Side-chain substitutions in a minibinder against an Aeromonas cupin

A phenylalanine on a strand near the start of the target chain is the landmark of this site. Around it lie an N-terminal methionine, a tyrosine and a leucine-rich helical surface with a few charged side chains. The target is a cupin domain-containing protein from Aeromonas, and the sequence shown may be one domain of it.

Target sequence: MSFLHRSCPQGHFTSLHCHPQAQYCYMHDGGGVITGGAASELLVAGQLCFIPAGWEHEFRVLRHSRLSLVYTPSSTSAPFGLRQVTPLLAGLFARLSELEGGPSGRPI

The binder is a 78-residue miniprotein that meets the site with its first helix and third strand.

Starting binder: SEERIKEVVKDHRLFGKLMLELEYGPNVTVTAIGESKVFRDGVLIATFTFIVKQYDDNGRPKPDAPPETRVVSVTLRL

Predicted starting complex, target first:
Amino acid sequence: MSFLHRSCPQGHFTSLHCHPQAQYCYMHDGGGVITGGAASELLVAGQLCFIPAGWEHEFRVLRHSRLSLVYTPSSTSAPFGLRQVTPLLAGLFARLSELEGGPSGRPI
Amino acid sequence: SEERIKEVVKDHRLFGKLMLELEYGPNVTVTAIGESKVFRDGVLIATFTFIVKQYDDNGRPKPDAPPETRVVSVTLRL
């Protein structure tokens, strides 16, 4: 499991790609659209999206955004889409983003 | 400080538990059964071991889903 915390400017676009790890994408603030195959999810503040391992996706930032990305070697075949976020989980995402420093260049 | 490291480990243990609960969905228990940590030169490597048990909607163990051991590792620069 690895973490990547990013600020993305309005208009940022990560083109279609995939990777061997499953990915969670959490929006702290801002908004964007994750598109994978025929599915799209609008991700706004407090929302969490799951991207299966090997699932081709792209990401478009609609306004200045702060995100946390979690890459995991998940063994489940869970589907692409939003996940329910409890206040406890949202609070942990906020705390975790404060514990890691530095910018990163890794694609979403 | 040792206190900061303890809080970071606690937060990531709980995070690992919650993420496994999301992965498996409802009717699951995720119990921490072990952990290890190494902190050196501003880098923390922590590993958490969980037991995941799945239940049906009546609270009975799923007969075709034996308990699973799951490992969550994190590497953090503090």
């Amino acid at each position: 499991m690895s973490f990547l915390h990013r600020s993305c400017p309005q208009g940022h676009f990560t083109s279609l790609h995939c990777h061997p790890q499953a990915q969670y994408c959490y929006m702290h603030d801002g908004g964007g659209v994750i598109t994978g195959g025929a599915a799209s999810e609008l991700l706004v503040a407090g929302q969490l999206c799951f991207i299966p391992a090997g699932w081709e996706h792209e990401f478009r930032v609609l306004r200045h955004s702060r995100l946390s990305l979690v890459y995991t070697p998940s063994s489940t075949s869970a589907p692409f889409g939003l996940r329910q976020v409890t206040p406890l989980l949202a609070g942990l995402f906020a705390r975790l983003s404060e514990l890691e420093g530095g910018p990163s260049g890794r694609p979403i | 400080s040792e206190e900061r490291i303890k809080e970071v480990v606690k937060d990531h243990r709980l995070f690992g538990k919650l993420m496994l609960e999301l992965e498996y969905g409802p009717n699951v228990t995720v119990t921490a059964i072990g952990e290890s940590k190494v902190f050196r030169d501003g880098v923390l490597i922590a590993t958490f071991t969980f037991i995941v048990k799945q239940y049906d909607d009546n609270g009975r163990p799923k007969p075709d889903a034996p308990p699973e051991t799951r490992v969550v590792s994190v590497t953090l620069r503090l």

Nothing here is measured by experiment: structures and outcomes alike are computational predictions. Each step makes one or more substitutions in the incumbent, the best binder so far, and is compared with it.

Step 1. Q: What does L78E do at the binder's C-terminus? A: It is predicted to be harmful. Neither leucine nor glutamate keeps a steady contact with the target from this loop position. Elsewhere, binder His12 loses its contact with target Phe3, but nothing local explains the result, and the starting design remains the incumbent.

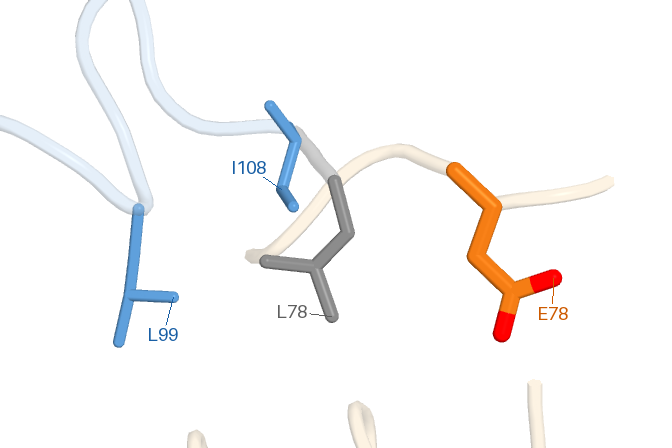
Close-up of L78E, with the old side chain gray, the new one orange, and target Leu99 and Ile108 blue. These views use one predicted model apiece and draw its polar contacts as dashes; only those that persist from model to model count as bonds in the text.

Step 2. Q: How does D11E, in the first helix, fare? A: It is predicted to be harmless, with no gain, and is not kept. Glutamate preserves the aspartate's salt bridge to target Arg95 but gives up its contact with target Leu92. Conserving the charge pair may be why the extra methylene matters so little.

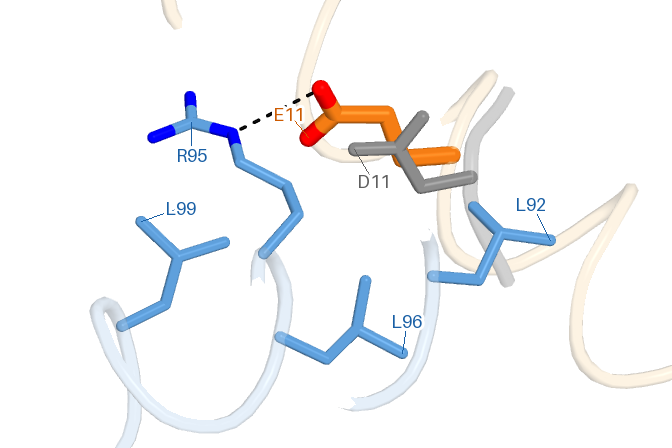
D11E with target Leu92, Arg95, Leu96 and Leu99.

Step 3. Q: What comes of V8I, a turn earlier in that helix? A: The variant is predicted to bind better and becomes the incumbent. Valine and isoleucine both rest against target Leu99, and no new partner appears. The added carbon plausibly makes a snugger fit at an existing hydrophobic contact.

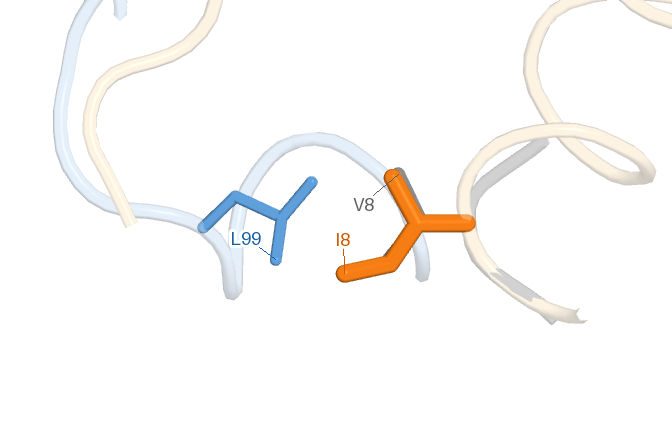
V8I with target Leu99.

Step 4. Q: What is the effect of E7K+E23D+R70A+L78E? A: The set is predicted to be severely damaging and is dropped. In the binder's helix, Lys7 brings a positive charge near target Arg95, while Asp23 hydrogen bonds to target Tyr24 where glutamate lay against target Thr76. On the binder's strand, Ala70 loses the arginine's faint contact with target Ser74, and terminal Glu78 has no steady partner. Charge repulsion may contribute, as may L78E, which is unfavorable alone, but their shares are unknown.

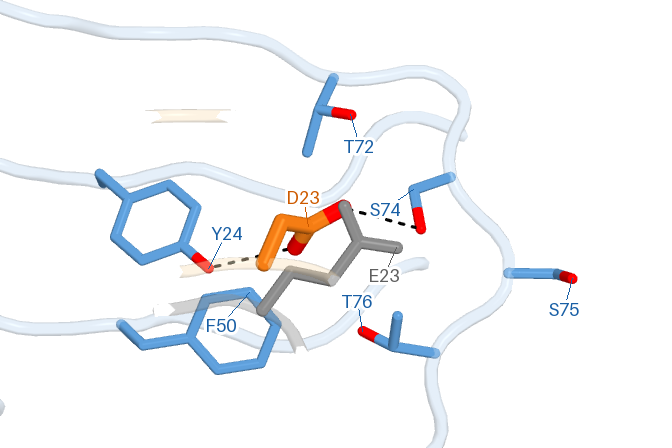
E23D with target Tyr24, Phe50, Thr72, Ser74, Ser75 and Thr76.

Step 5. Q: What happens with T75I, in the third strand? A: It ranks about the same, so the incumbent stands. Threonine has no lasting target contact, whereas Ile75 makes a backbone hydrogen bond with target Met1, and binder Met19 gains contact with target Leu89. Isoleucine generally suits a strand, but the added pairing brings no predicted benefit here.

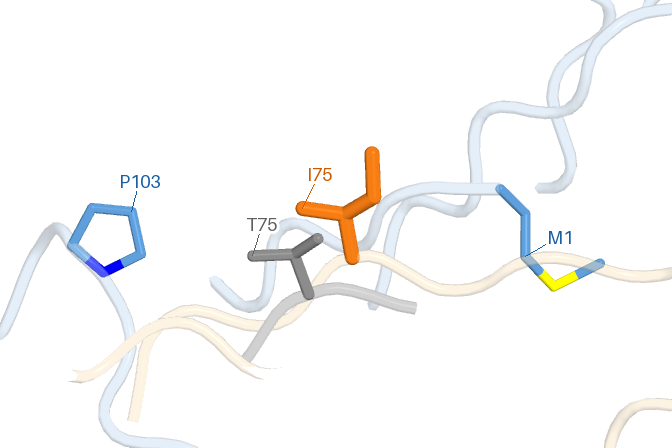
T75I with target Met1 and Pro103.

Step 6. Q: How does the helix take D11Y? A: This substitution is predicted to destabilize the complex and is set aside. Aspartate touches target Leu92 and forms a salt bridge with target Arg95; tyrosine spreads across both and reaches target Leu96 and Leu99. In this background, the broader contact apparently does not repay the lost charge pair.

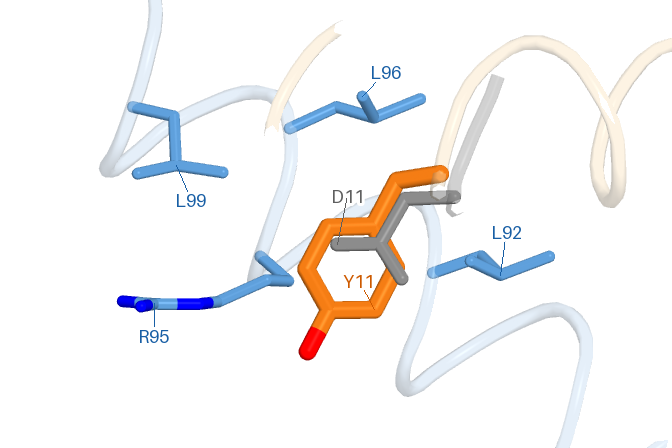
D11Y with target Leu92, Arg95, Leu96 and Leu99.

Step 7. Q: Where does E7M+I8V+E23I+V74I rank? A: It ranks far worse than the incumbent. In the binder's helix, Met7 only grazes target Arg95, as glutamate does, Val8 undoes the earlier gain, and Ile23 adds target Tyr24 and Thr72 to its contact with Thr76. In the binder's strand, Ile74 loses the valine's contacts with target Met1 and Phe3, and Ser73 loses its backbone bond to that methionine. A loosened strand is a plausible cause, though these substitutions are not separated.

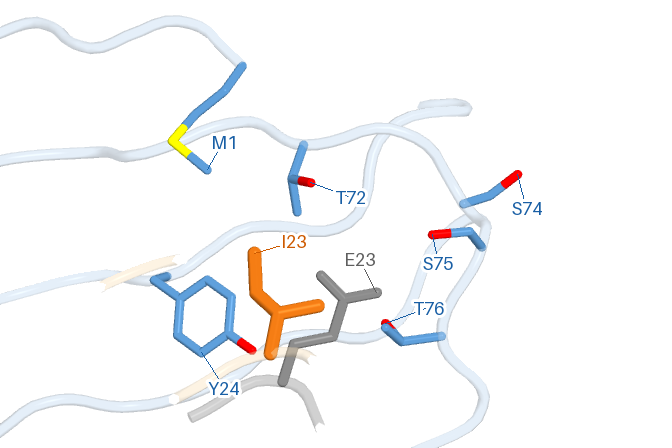
E23I with target Met1, Tyr24, Thr72, Ser74, Ser75 and Thr76.

Step 8. Q: What does L22Q do late in the first helix? A: The variant is predicted to bind worse, so leucine stays. Glutamine retains the contact with target Leu89, adds target Tyr24 and hydrogen bonds to the backbone of target Gln84, while binder Val74 parts from target Met1. Stripping water from an amide may cost more here than the new bond returns.

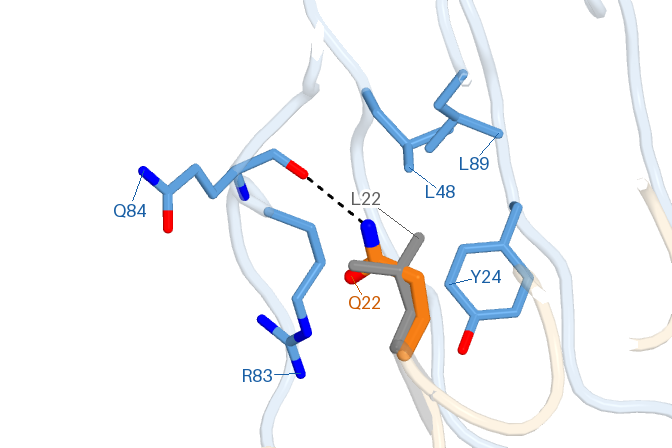
L22Q with target Tyr24, Leu48, Arg83, Gln84 and Leu89.

Step 9. Q: How does D11Q+F15Y+E23Y+S73K compare? A: It ranks far worse, and its placement on the target is too uncertain to describe new contacts. In the incumbent, binder Asp11 pairs with target Arg95, binder Glu23 meets target Thr76, and binder Ser73 bonds to the backbone of target Met1. Binder Phe15 fills a pocket lined by target Met1, Phe3, Val70, Leu89, Leu92, Phe93 and Leu96. A hydroxyl could be costly in that oily setting, but no single substitution can be blamed.

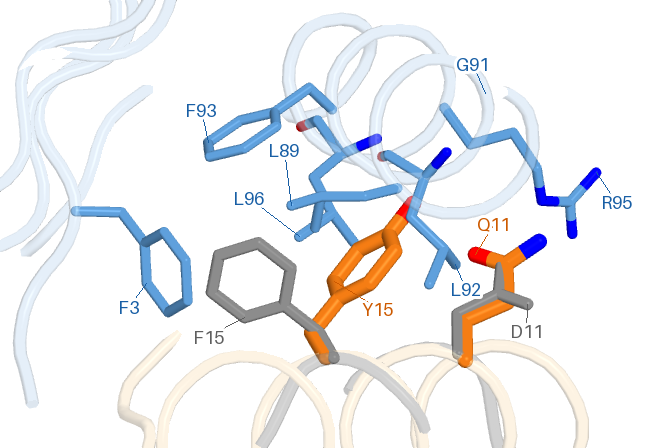
F15Y+D11Q laid onto the earlier design's pose, with target Phe3, Leu89, Gly91, Leu92, Phe93, Arg95 and Leu96.

Step 10. Q: What follows from D11Y+H12L+K62L+T75I? A: The combination is predicted to be advantageous, and all four substitutions pass into the new incumbent. Binder Tyr11 lies against target Leu92 and Arg95 without the salt bridge. Binder Leu12 keeps the histidine's contact with target Leu96 but not Phe3, and loop position 62 stays off the interface. Binder Ile75 pairs its backbone with target Met1 and Phe3. A more hydrophobic helix face and fuller strand pairing may cooperate, but credit cannot be assigned: alone, D11Y ranks worse and T75I is neutral.

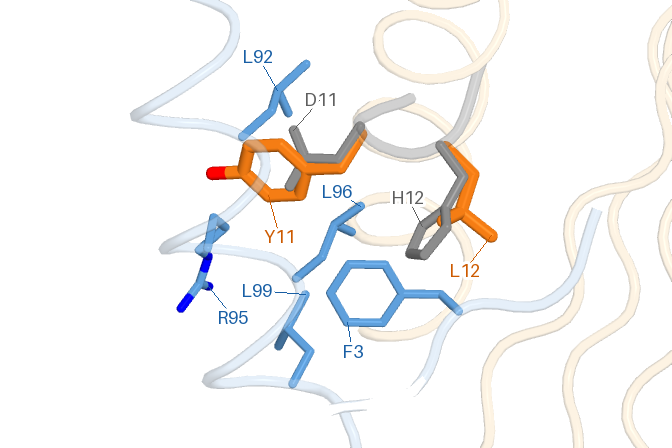
D11Y+H12L with target Phe3, Leu92, Arg95, Leu96 and Leu99.

Step 11. Q: What is the effect of K37Y, in the first strand? A: It is predicted to be tolerated, without improvement, and is not kept. Neither side chain has a steady partner on the target, which fits the unchanged ranking. Binder Arg4 comes near the like charge of target Arg95, with no evident net penalty.

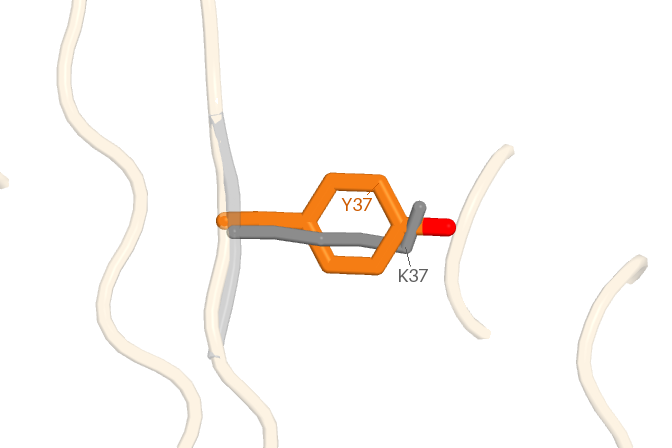
K37Y, with no target residue close enough to be drawn.

Step 12. Q: How does L18A, in the first helix, fare? A: It is predicted to stabilize the complex and is carried forward. Leucine presses against target Leu88, Leu89 and Leu92, whereas alanine only brushes the last two. Binder Tyr11 and Phe15 also lose contact with target Leu92. These losses do not explain the gain; one possibility is that the smaller side chain relieves crowding between the helices.

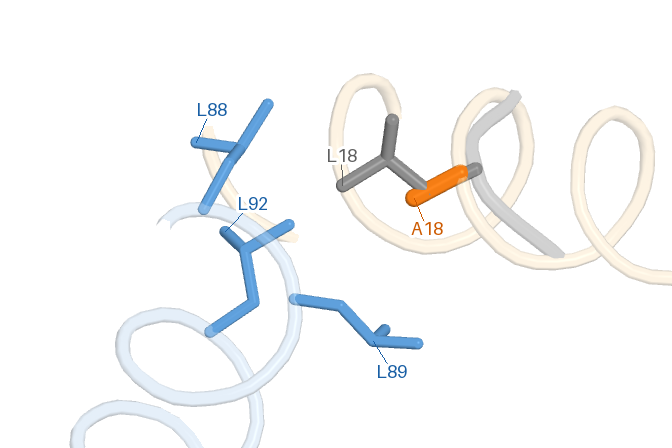
L18A with target Leu88, Leu89 and Leu92.

Step 13. Q: What happens with Y11Q in the same helix? A: The variant ranks level with the incumbent, and tyrosine stays. Glutamine keeps the contact with target Arg95 and adds a hydrogen bond to it, while binder Leu76 gains target Leu99. An aromatic ring therefore seems unnecessary at binder position 11.

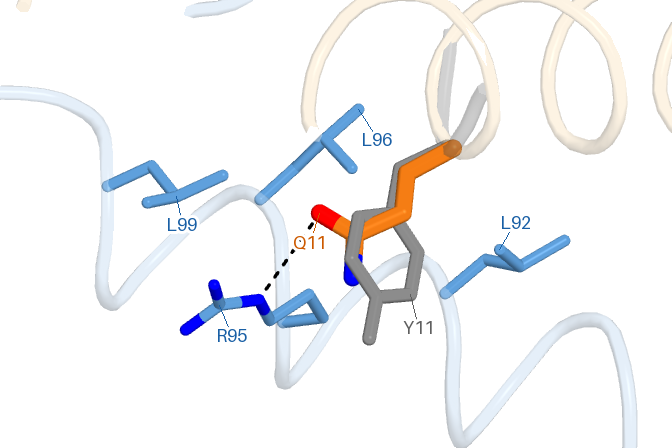
Y11Q with target Leu92, Arg95, Leu96 and Leu99.

Step 14. Q: What does S73F do in the third strand? A: It is predicted to be very harmful and is rejected. Serine and phenylalanine make the same backbone hydrogen bond with target Met1, so the contacts leave the result unexplained. The bulky ring may be hard to accommodate beside the target's N-terminus.

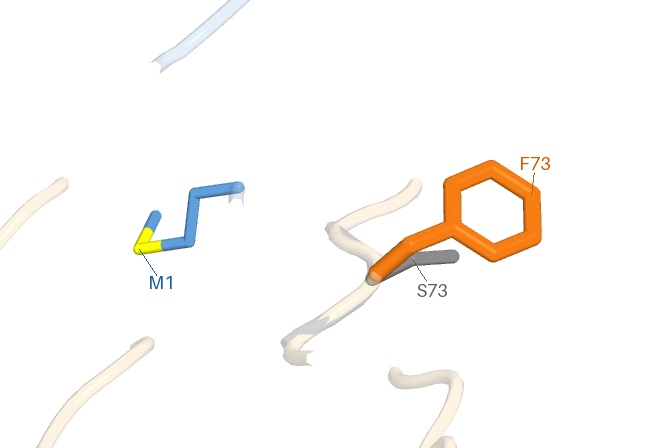
S73F with target Met1.

Step 15. Q: What comes of F15M+A18G+E23L+L78Y? A: This design is predicted to bind much worse than the incumbent. Binder Met15 retains target Phe3, Phe93 and Leu96 but loses the ring's contacts with Met1, Val70 and Leu89. Binder Leu23 trades a hydrogen bond to target Ser75 and contact with Thr76 for target Tyr24, Phe50 and Ala78. Binder Gly18 and Tyr78 merely skim target Leu89 and Leu99, respectively. An underfilled pocket and glycine's poor helix propensity are both plausible costs, neither tested alone.

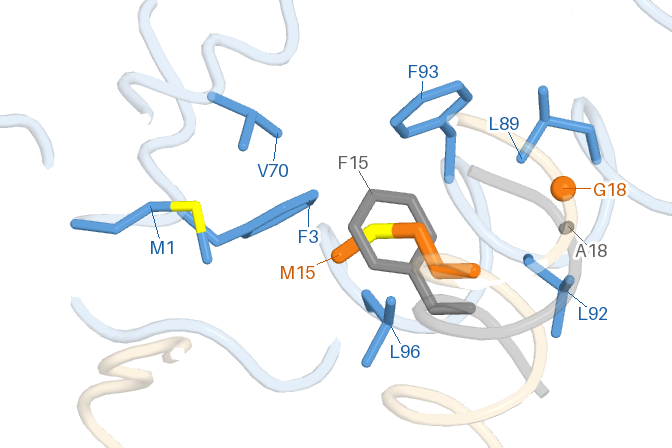
F15M+A18G with target Met1, Phe3, Val70, Leu89, Leu92, Phe93 and Leu96.

Step 16. Q: How does the third strand take L76K? A: The substitution is predicted to destabilize the complex greatly, and leucine is retained. Leucine sits against target Phe3 and Glu100. Lysine leaves that ring, forms a salt bridge with target Glu100, touches target Leu99 and hydrogen bonds to the backbone of target Leu96. Meanwhile, binder Arg77 loses its backbone bond to target Gly101, and binder Leu78 leaves target Leu99. The new polar bonds seem a poor exchange for hydrophobic contact and a well-seated tail.

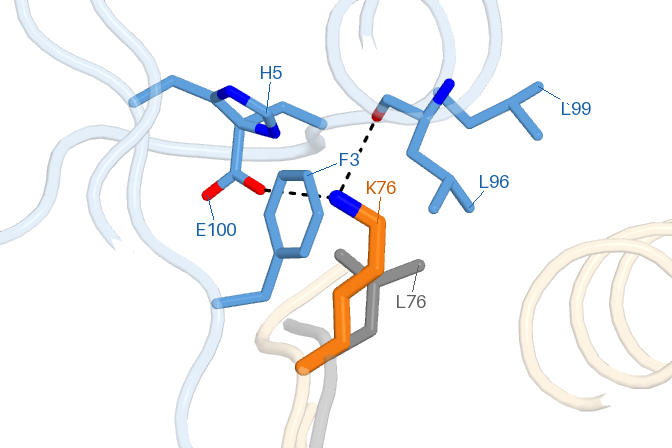
L76K with target Phe3, His5, Leu96, Leu99 and Glu100.

Step 17. Q: What does F15Y do on its own? A: It is predicted to be highly damaging and is discarded. Tyrosine keeps target Met1, Phe93 and Leu96 but loses Phe3, Val70 and Leu89, and binder Leu12 separates from target Leu96. Since only a hydroxyl is added, the likely lesson is that this nonpolar pocket has little room for it and offers no hydrogen bond in return.

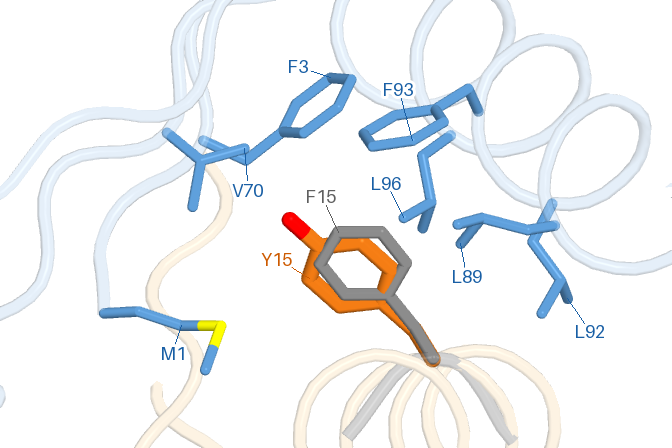
F15Y with target Met1, Phe3, Val70, Leu89, Leu92, Phe93 and Leu96.

Step 18. Q: Where does L12Q+F15M+V72L+I75T rank? A: It ranks far worse and is not kept. The binder shifts on the target. Its Gln12 adds target Phe3 and a hydrogen bond to target Glu100, while its Met15 loses target Met1 and Val70 and gains Leu92. On the binder's strand, Leu72 loses the valine's slight contact with target Met1, and Thr75 no longer pairs with target Met1 and Phe3. Changes to both pocket and strand may matter, but their effects cannot be separated.

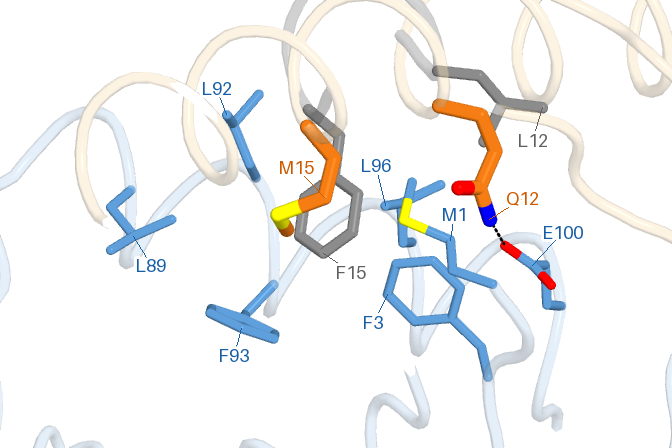
F15M+L12Q with target Met1, Phe3, Leu89, Leu92, Phe93, Leu96 and Glu100.

Step 19. Q: What is the effect of I75K, in the third strand? A: It is predicted to be harmless but no better, so the incumbent stands. Lysine loses the isoleucine's contact with target Ser2 yet preserves the backbone hydrogen bonds to target Met1 and Phe3. This suggests that the position works mainly through its backbone.

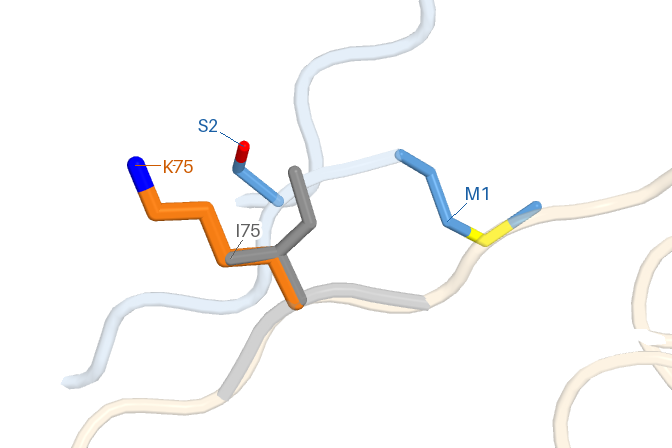
I75K with target Met1 and Ser2.

The best design overall is the incumbent from step 12, which carries V8I+D11Y+H12L+L18A+K62L+T75I. It ranks far better than the start, and its interface is predicted with confidence.

Final binder: SEERIKEIVKYLRLFGKAMLELEYGPNVTVTAIGESKVFRDGVLIATFTFIVKQYDDNGRPLPDAPPETRVVSVILRL

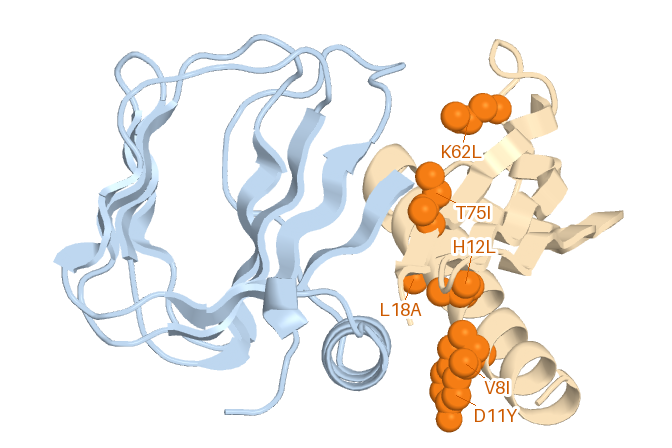
The whole final complex, with the target pale blue, the binder pale orange and the side chains that differ from the start as orange spheres.

The predictions favor a binder that lays a hydrophobic helix face on the site and pairs a strand with the target's N-terminus. On the helix, they favor phenylalanine at position 15, in the pocket around target Phe3 and Phe93, with isoleucine at 8 against target Leu99, leucine at 22 near target Tyr24, and a small alanine at 18. Binder Leu12 against target Leu96 and binder Glu23 bonded to target Ser75 belong to the best design, though neither is tested alone. Binder position 11, beside target Arg95, depends on context: an acid is preferred to tyrosine early on, while tyrosine and glutamine are equivalent later.

Along the strand, the predictions favor backbone hydrogen bonds from binder positions 73, 75 and 77 to target Met1, Phe3 and Gly101, with serine at 73, isoleucine or lysine at 75, and leucine at 76. They disfavor tyrosine at binder position 15, glutamine at 22, phenylalanine at 73, lysine at 76 and glutamate at 78. At this site, modelled binding appears to depend more on well-fitted nonpolar side chains and intact backbone pairing than on added contacts.